This site asks a binder to satisfy acidic side chains on helices and loops while covering neighboring strands that expose leucine, threonine and backbone hydrogen-bonding groups. The target is a nucleotidyl transferase of the AbiEii/AbiGii toxin family from a Chloroflexota bacterium, and the binder is an antibody Fv. All structures and outcomes here are model predictions, with no experiment behind them.

Target sequence: MNDKPNYERLLRLLADANVDMIVIGAVAMNMRDADFVTQDLDLCYQQSPQNAERICRALGPICQTIRSAFTDTIDLLATDPRGGNFKTDLGDIDLLVEVAGLGNYDAVSQYATLVTLEDITAQALTLDGLIKAKEAAGRSKDLVHLITLRALKEMEDKEADAEA

Starting design: VH: EVQLVQSGGGLVKPGGSLRLSCAASGITVGNIEMSWVRQAPGKGLEWVSVINNGGEIYYADSVKGRFTISRDNSKNTLYLQMNSLRAEDTAVYYCARVLVINSGLRMFLYWGQGTLVTVSS VL: DIQMTQSPSSLSASVGDRVTITCRASQSIGTSLNWYQQKPGKAPKLLIYAANKLLSGVPSRFSGSGSETEFTLTISSLHPDDFATYYCQQSYNGYPVTFGQGTKVEIK

Computed backbone of the complex, before any changes:
């Protein structure tokens, strides 16, 4: 890979800042060997004042909205059940407090494992977690994603059966 | 690909000094939590020291005041300066990248190959 | 300091055996426990984190369970590559972290 996608740079900034987060959505699918084109980074984050501050400190240098309303944005991320959506110099980021079908950060973490993408190690939804979230969401694009995810899960299950 | 390459070990007399080096590639030492862990011959693992991403430093009681952890971001290298060495400091010393999740769970994810330090008359 | 006590200190087993290793903490640590494998002359390798989560790339025959003070590492069907020493490690309340004394799994 000669160029890194902007979402990898975003993810590195957040990981280096020790943000408590779980990668979801298309990036998480790509970490599980799907091959979707995506520009956006979707994360589930642990909702607390401390973690909200870590997020805002990491993103502030690349996001004018956060810089111009730093304290208000920390309060928003720490308390609003809708989380936040931000346009940054490295692309769009969606920060979710809850994931449909899974729940909040603590519940989502039960469906997450560590994955390494290039030089970044982060928690990401497993195939089971991705399938459960996409089934709950039920949008037309989620149905398309489910075809790939179920095929990958079937392959994963066959490998596990062979090892057992 | 993350790699941690260690150097600087050897044989030293009690009271002597050594500096261990841990050169990183694939990660930036100044942005992450890095640690030293040692293992005496035939024994288990013992945590020695850590520098976190905020620059806070902690030491095991057994080495406090004698060992100094530091990093040089221009060389992407972690160091352990060991002074006033004792026979009980004889061990293989590992550097490791510490990954922190859930605001506290610390995992020693990437390890260097280890460097033997022998303190003997 | 939180003391971690492993049992047994060593065991002999055959390929295909089910192996169970126990780690006990001197106080409750929730699920803040990791398991490592170490082969002679090599650095430790993380297998399981947060008591029961398997690191990507680790064979599914490894599993972890437990919480609070009692934890187990299980190898469902021992493989030739699994003869090694295993360590638990706690990280409850930050540093100091502590390791168990190790459990050596040897070929019978």
């Amino acid at each position: 890979m000669n160029d890194k996608p902007n979402y990898e740079r975003l993810l590195r900034l957040l990981a280096d800042a020790n943000v408590d987060m779980i990668v979801i959505g298309a990036v998480a699918m790509n970490m599980r060997d799907a091959d979707f084109v995506t520009q956006d980074l979707d994360l589930c984050y642990q909702q607390s004042p401390q973690n909200a501050e870590r997020i805002c400190r990491a993103l502030g240098p690349i996001c004018q909205t956060i810089r111009s309303a730093f304290t208000d944005t920390i309060d928003l991320l720490a308390t609003d059940p809708r989380g936040g959506n931000f346009k940054t110099d490295l692309g769009d980021i969606d920060l979710l407090v809850e994931v449909a079908g899974l729940g909040n950060y603590d519940a989502v973490s039960q469906y997450a494992t560590l994955v390494t993408l290039e030089d970044i190690t982060a928690q990401a939804l497993t195939l089971d977690g991705l399938i459960k979230a996409k089934e709950a969401a039920g949008r037309s694009k989620d149905l398309v994603h489910l075809i790939t995810l179920r095929a990958l899960k079937e392959m994963e299950d066959k490998e596990a059966d062979a090892e057992a | 690909e993350v790699q941690l390459v260690q150097s600087g070990g050897g044989l030293v007399k009690p009271g002597g000094s050594l500096r261990l080096s841990c050169a990183a590639s694939g990660i930036t030492v100044g942005n992450i939590e890095m640690s030293w862990v040692r293992q005496a011959p035939g024994k288990g693992l013992e945590w020695v020291s850590v520098i976190n991403n905020g620059g806070e430093i902690y030491y095991a009681d057994s080495v406090k005041g004698r060992f100094t952890i530091s990093r040089d971001n221009s060389k992407n290298t972690l160091y352990l300066q060991m002074n006033s060495l004792r026979a009980e400091d004889t061990a293989v010393y590992y550097c490791a990248r510490v990954l922190v999740i859930n605001s506290g769970l610390r995992m020693f994810l990437y390890w260097g190959q280890g460097t033997l330090v022998t303190v003997s008359s | 300091d939180i003391q971690m006590t492993q049992s047994p200190s060593s065991l002999s087993a055959s390929v295909g055996d089910r192996v169970t290793i126990t780690c006990r903490a001197s106080q409750s640590i929730g699920t803040s426990l990791n398991w490592y494998q170490q082969k002679p002359g090599k650095a430790p390798k993380l297998l399981i984190y947060a008591a029961n989560k398997l690191l990507s790339g680790v064979p599914s025959r490894f599993s972890g369970s437990g919480s609070e003070t009692e934890f187990t590492l299980t190898i469902s069907s021992l493989h030739p590559d699994d003869f090694a020493t295993y360590y638990c490690q706690q990280s409850y309340n930050g540093y100091p972290v502590t390791f168990g004394q190790g459990t050596k799994v040897e070929i019978k």

Numbering is sequential along each chain. Binder residues and edits are marked VH or VL, and unmarked residues belong to the target. The starting design is the current lead until a candidate surpasses it.

The first candidate pairs VH L99A with VL L55I, and predicted binding is weaker. In the current lead, VH L99 in CDR-H3 lies against L114 and T121, while VL L55 in CDR-L2 also covers L114. Shortening one side chain and rebranching the other may loosen this nonpolar cover, but the candidate cannot be placed reliably.

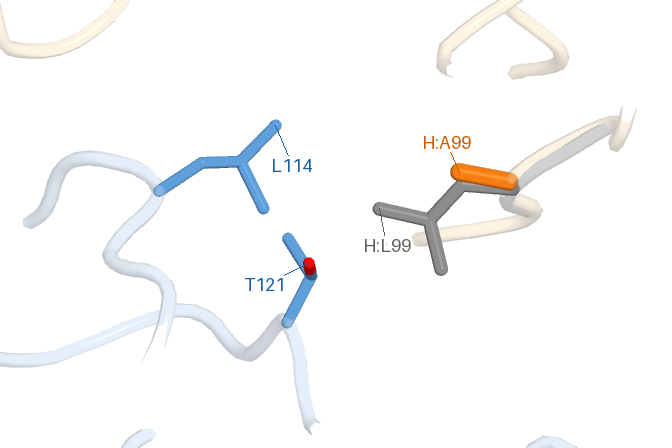
VH L99A near L114 and T121, overlaid on the earlier pose, with the old side chain gray, the new one orange and target residues blue. Throughout, dashed lines are the polar contacts of just the one model drawn; only those that persist from model to model count as bonds in the text.

With VH L99M and VL S32Y, predicted affinity rises sharply. The flexible methionine keeps the contacts with L114 and T121, and VL position 32 in CDR-L1 has no consistent target contact before or after. The VH E1 backbone gains a hydrogen bond to D119, while VH N102 loses one to Q123. These shifts hardly explain so large a gain, but both edits enter the current lead.

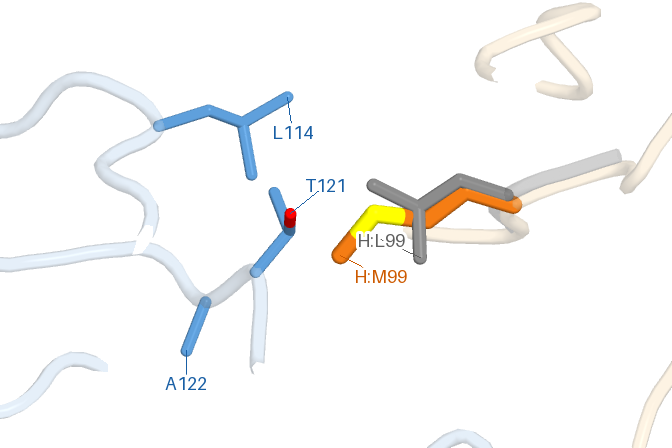
VH L99M beside L114, T121 and A122.

VH S103T with VL Y49K is predicted to diminish binding greatly. VH S103 in CDR-H3 hydrogen-bonds to D20 through backbone and side chain, and the framework residue VL Y49 rests on L114 and bonds to its backbone. An added methyl could crowd the former site, or a charge could suit the latter poorly; no dependable pose settles it.

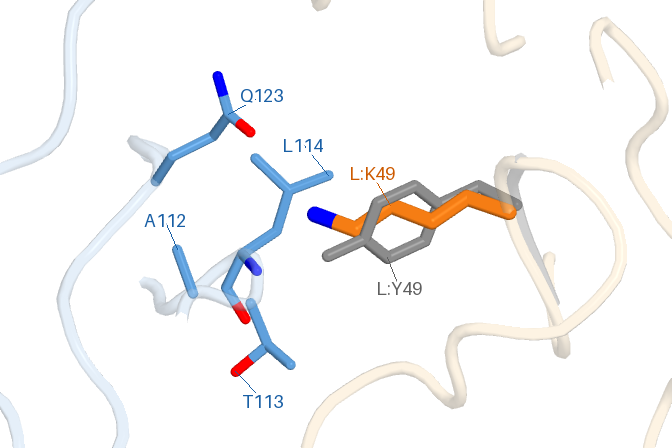
VL Y49K near A112, T113, L114 and Q123, overlaid on the earlier pose.

The combination of VH S103R and VL L54I is computed to be strongly unfavorable. Although arginine complements D20 in charge, it may not reproduce the serine's short-range hydrogen bond. VL L54 in CDR-L2 only grazes T113, and the new contacts are uncertain.

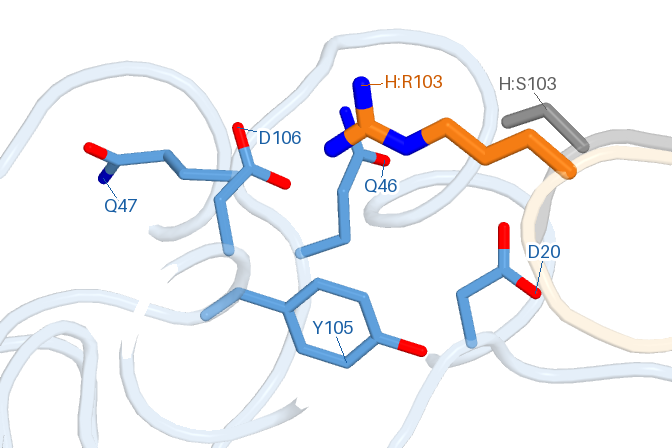
VH S103R near D20, Q46, Y105 and D106, overlaid on the earlier pose.

For VH N53D with VL L55T, predicted affinity falls steeply. VH N53 in CDR-H2 hydrogen-bonds to the D16 backbone; aspartate removes its donor group and brings negative charge toward an acid. Threonine also offers L114 less nonpolar surface than VL L55 does. Either could matter, as no trustworthy pose emerges.

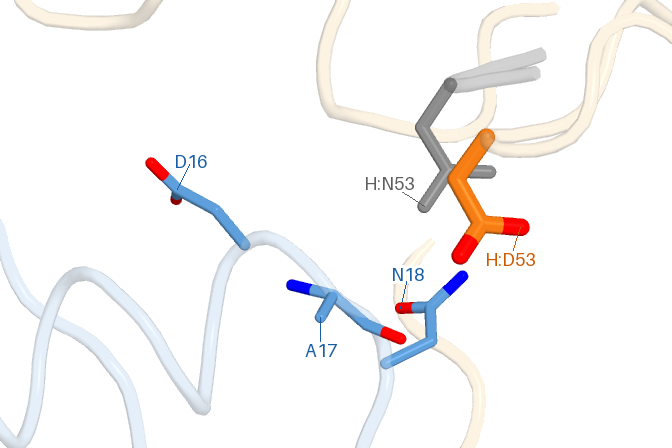
VH N53D beside D16, A17 and N18.

VH N102D and VH M107L, both in CDR-H3, are together predicted to boost binding. VH D102 keeps the backbone bond to D20 and the bond to Y105, and restores the one to Q123. Those bonds may offset its closeness to the like-charged D20. VH L107 touches L114 more lightly than methionine did, and VH N53 gains a bond to N18. The pair joins the current lead, with the credit undivided.

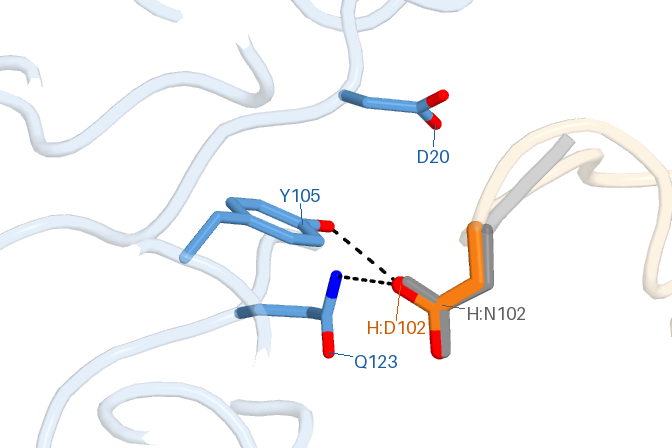
VH N102D beside D20, Y105 and Q123.

The predicted effect of VH L107D with VL S56T is strongly negative. Both original residues, the second in CDR-L2, skim L114. A carboxylate beside that leucine would plausibly be costly to strip of water, though the candidate's placement is too uncertain to confirm this.

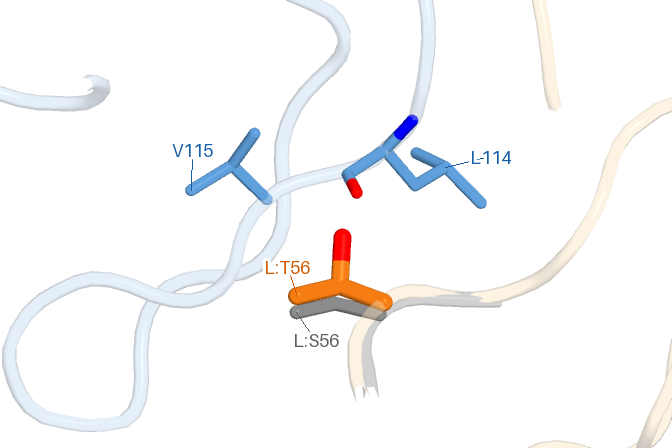
VL S56T near L114 and V115, overlaid on the earlier pose.

VH N31S with VL Y49H leaves predicted binding essentially unchanged. In CDR-H1, serine reaches D16 less well than asparagine. Histidine still rests on L114 but loses the tyrosine's backbone bond. Meanwhile VL S56 forms a backbone-to-backbone bond with L114 and contacts V115, perhaps compensating. The current lead stays.

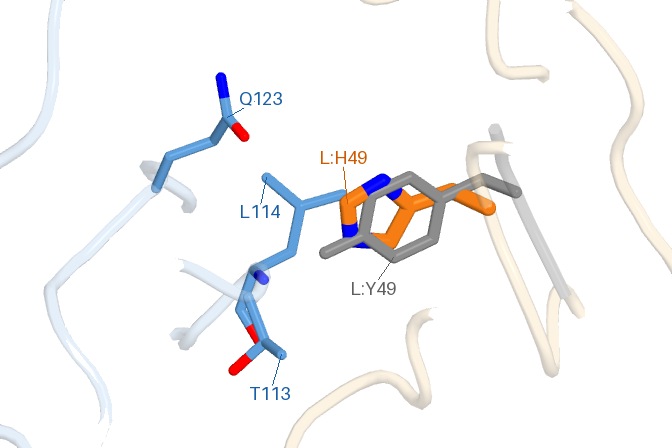
VL Y49H beside T113, L114 and Q123.

When VH I32L accompanies VH Y110W, predicted affinity falls. The CDR-H1 leucine still contacts D16, and the CDR-H3 tryptophan brushes D119 and T121 where tyrosine brushed T116 and T121. The likelier cost lies around D16 and N18: VH N31 loses its D16 contact, VH R97 its salt bridge to D16, and VH N53 its bond to N18.

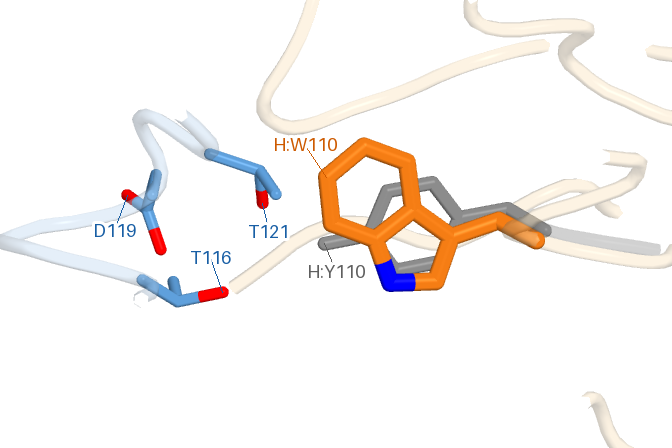
VH Y110W beside T116, D119 and T121.

VH I101P with VL Y49G is computed to be highly unfavorable. VH I101 only lightly contacts D20 and Q123, but proline could distort the CDR-H3 backbone just before the residues that grip D20. Glycine gives up the tyrosine's contacts with L114. Without a reliable pose, the cause remains open.

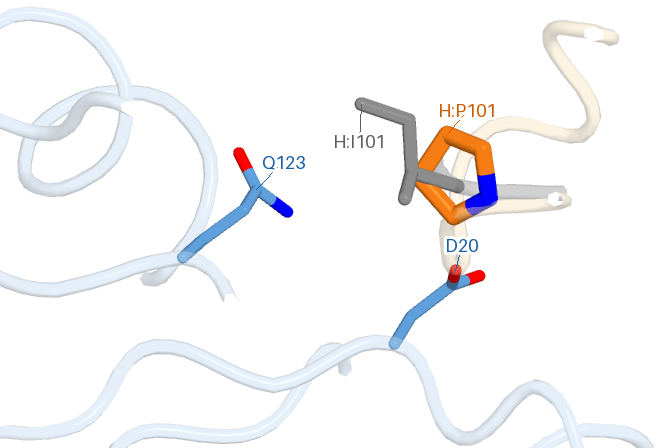
VH I101P near D20 and Q123, overlaid on the earlier pose.

Predicted binding is much weaker with VH L109R and VL Y49W. The first edit puts a long, charged side chain where a CDR-H3 leucine lies against T121; the second enlarges the ring beside L114. Crowding is plausible at either position, but the new arrangement is unresolved.

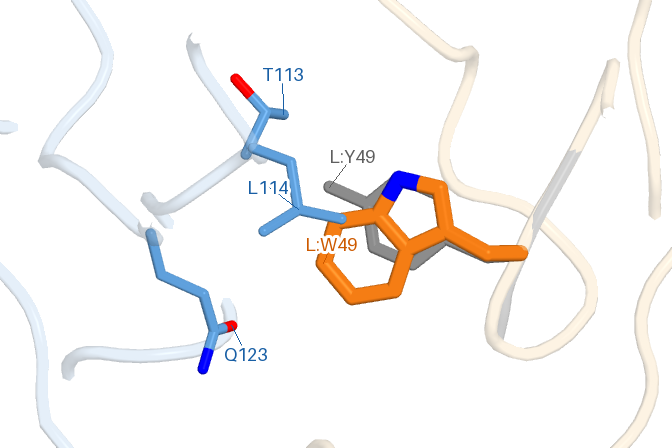
VL Y49W near T113, L114 and Q123, overlaid on the earlier pose.

VH Y110F with VL S56P is predicted to diminish binding severely. The original residues lightly touch T116, T121 and L114. The candidate is modelled in a different pose, with VH F110 against S140 and L143 and VL P56 against L143, L146 and R150. Both edits remove hydrogen-bond donors, which may disfavor the original placement.

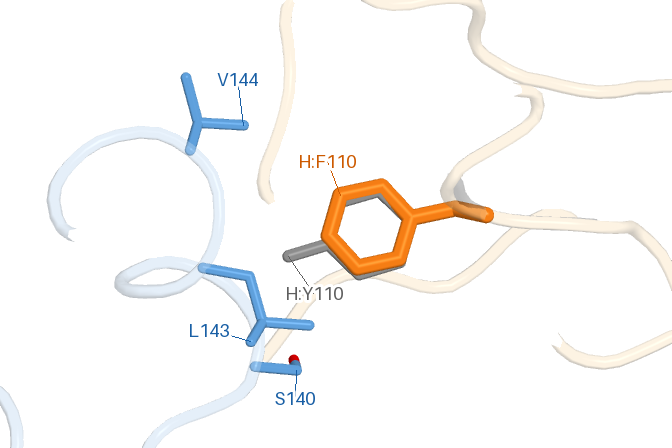
VH Y110F near S140, L143 and V144, with the old binder overlaid on the new pose.

For VH D102K with VH L109S, the predicted effect is heavily negative. Lysine might seem a better neighbor for D20, yet it cannot accept hydrogen bonds from Y105 and Q123 as aspartate can. Serine also shrinks the surface offered to T121. No credible pose separates these explanations.

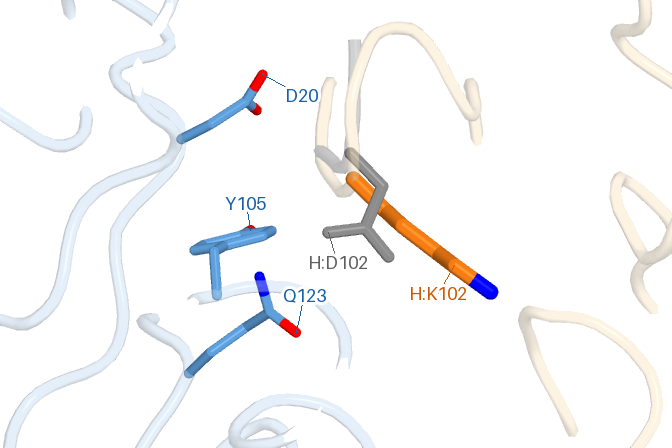
VH D102K near D20, Y105 and Q123, overlaid on the earlier pose.

Predicted affinity falls a long way with VH D102S and VL Y49I. Serine removes the like charge near D20 but may be too short to link Y105 and Q123, while isoleucine puts a branched side chain beside L114. The resulting contacts cannot be assigned with confidence.

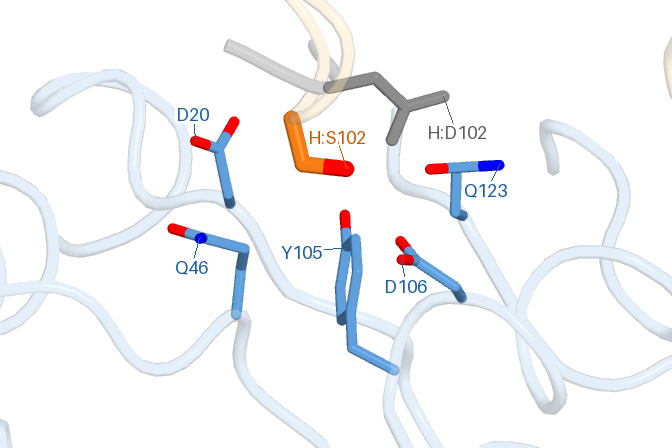
VH D102S near D20, Y105 and Q123.

With VH M99L and VL Y49G, predicted binding is stronger, and both edits carry forward. The restored leucine contacts T121 but no longer L114, and glycine scarcely meets L114. The space may let neighbors settle: VH L107 now lies against L114, VH Y110 bonds to the D119 backbone, and VL K53 trades its bond to the A112 backbone for one to the S109 side chain. This casts suspicion on VH I101P in the earlier glycine candidate, although the backgrounds differ.

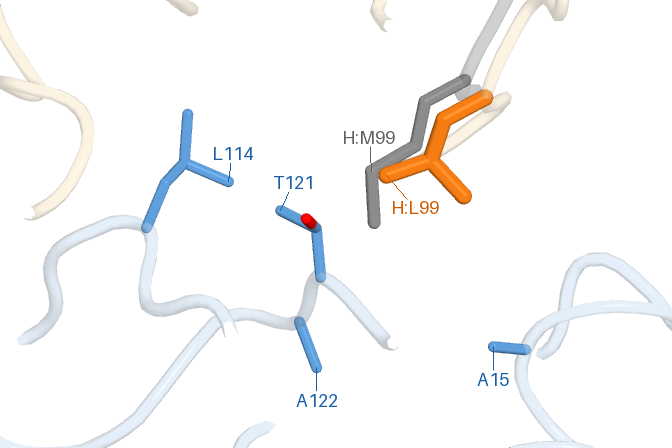
VH M99L beside A15, L114, T121 and A122.

This candidate is the overall best, with a confidently modelled interface and much stronger predicted binding than the start. It retains VH N102D, VH M107L, VL S32Y and VL Y49G.

Final design: VH: EVQLVQSGGGLVKPGGSLRLSCAASGITVGNIEMSWVRQAPGKGLEWVSVINNGGEIYYADSVKGRFTISRDNSKNTLYLQMNSLRAEDTAVYYCARVLVIDSGLRLFLYWGQGTLVTVSS VL: DIQMTQSPSSLSASVGDRVTITCRASQSIGTYLNWYQQKPGKAPKLLIGAANKLLSGVPSRFSGSGSETEFTLTISSLHPDDFATYYCQQSYNGYPVTFGQGTKVEIK

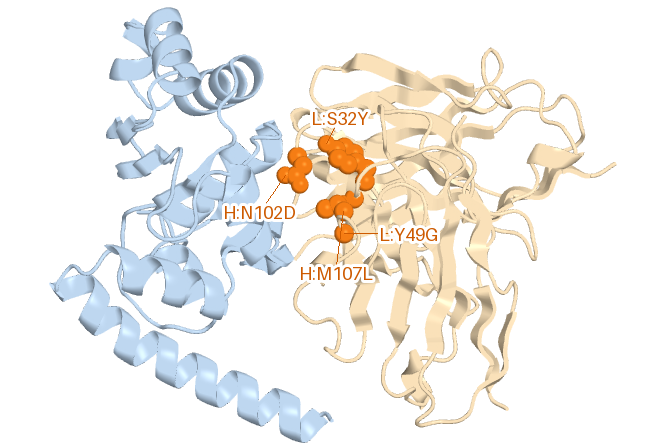
The final complex, with the target pale blue, the binder pale orange and side chains that differ from the start as orange spheres.

The predictions favor short polar side chains around D20, with VH D102 bonding to Y105 and Q123 and VH S103 to D20 itself. They favor VH N53 as a hydrogen-bonding partner for D16 and N18, and VH R97 as the countercharge to D16. Over the strands they prefer aliphatic cover: leucine or methionine at VH 99 and leucine at VH 109 against T121, with VH L107 and VL L55 against L114. VH Y110, VL K53, VL S56 and VL S60 add hydrogen bonds to D119, S109, the L114 backbone and E163, respectively. VL 49 need not be aromatic, since glycine serves in the best design.

Because every edit came paired, the cautions are tentative. The predictions disfavor designs that put charge against L114 or T121, proline at VH 101 or VL 56, or long basic side chains at VH 102 and 103, however inviting the nearby D20 looks.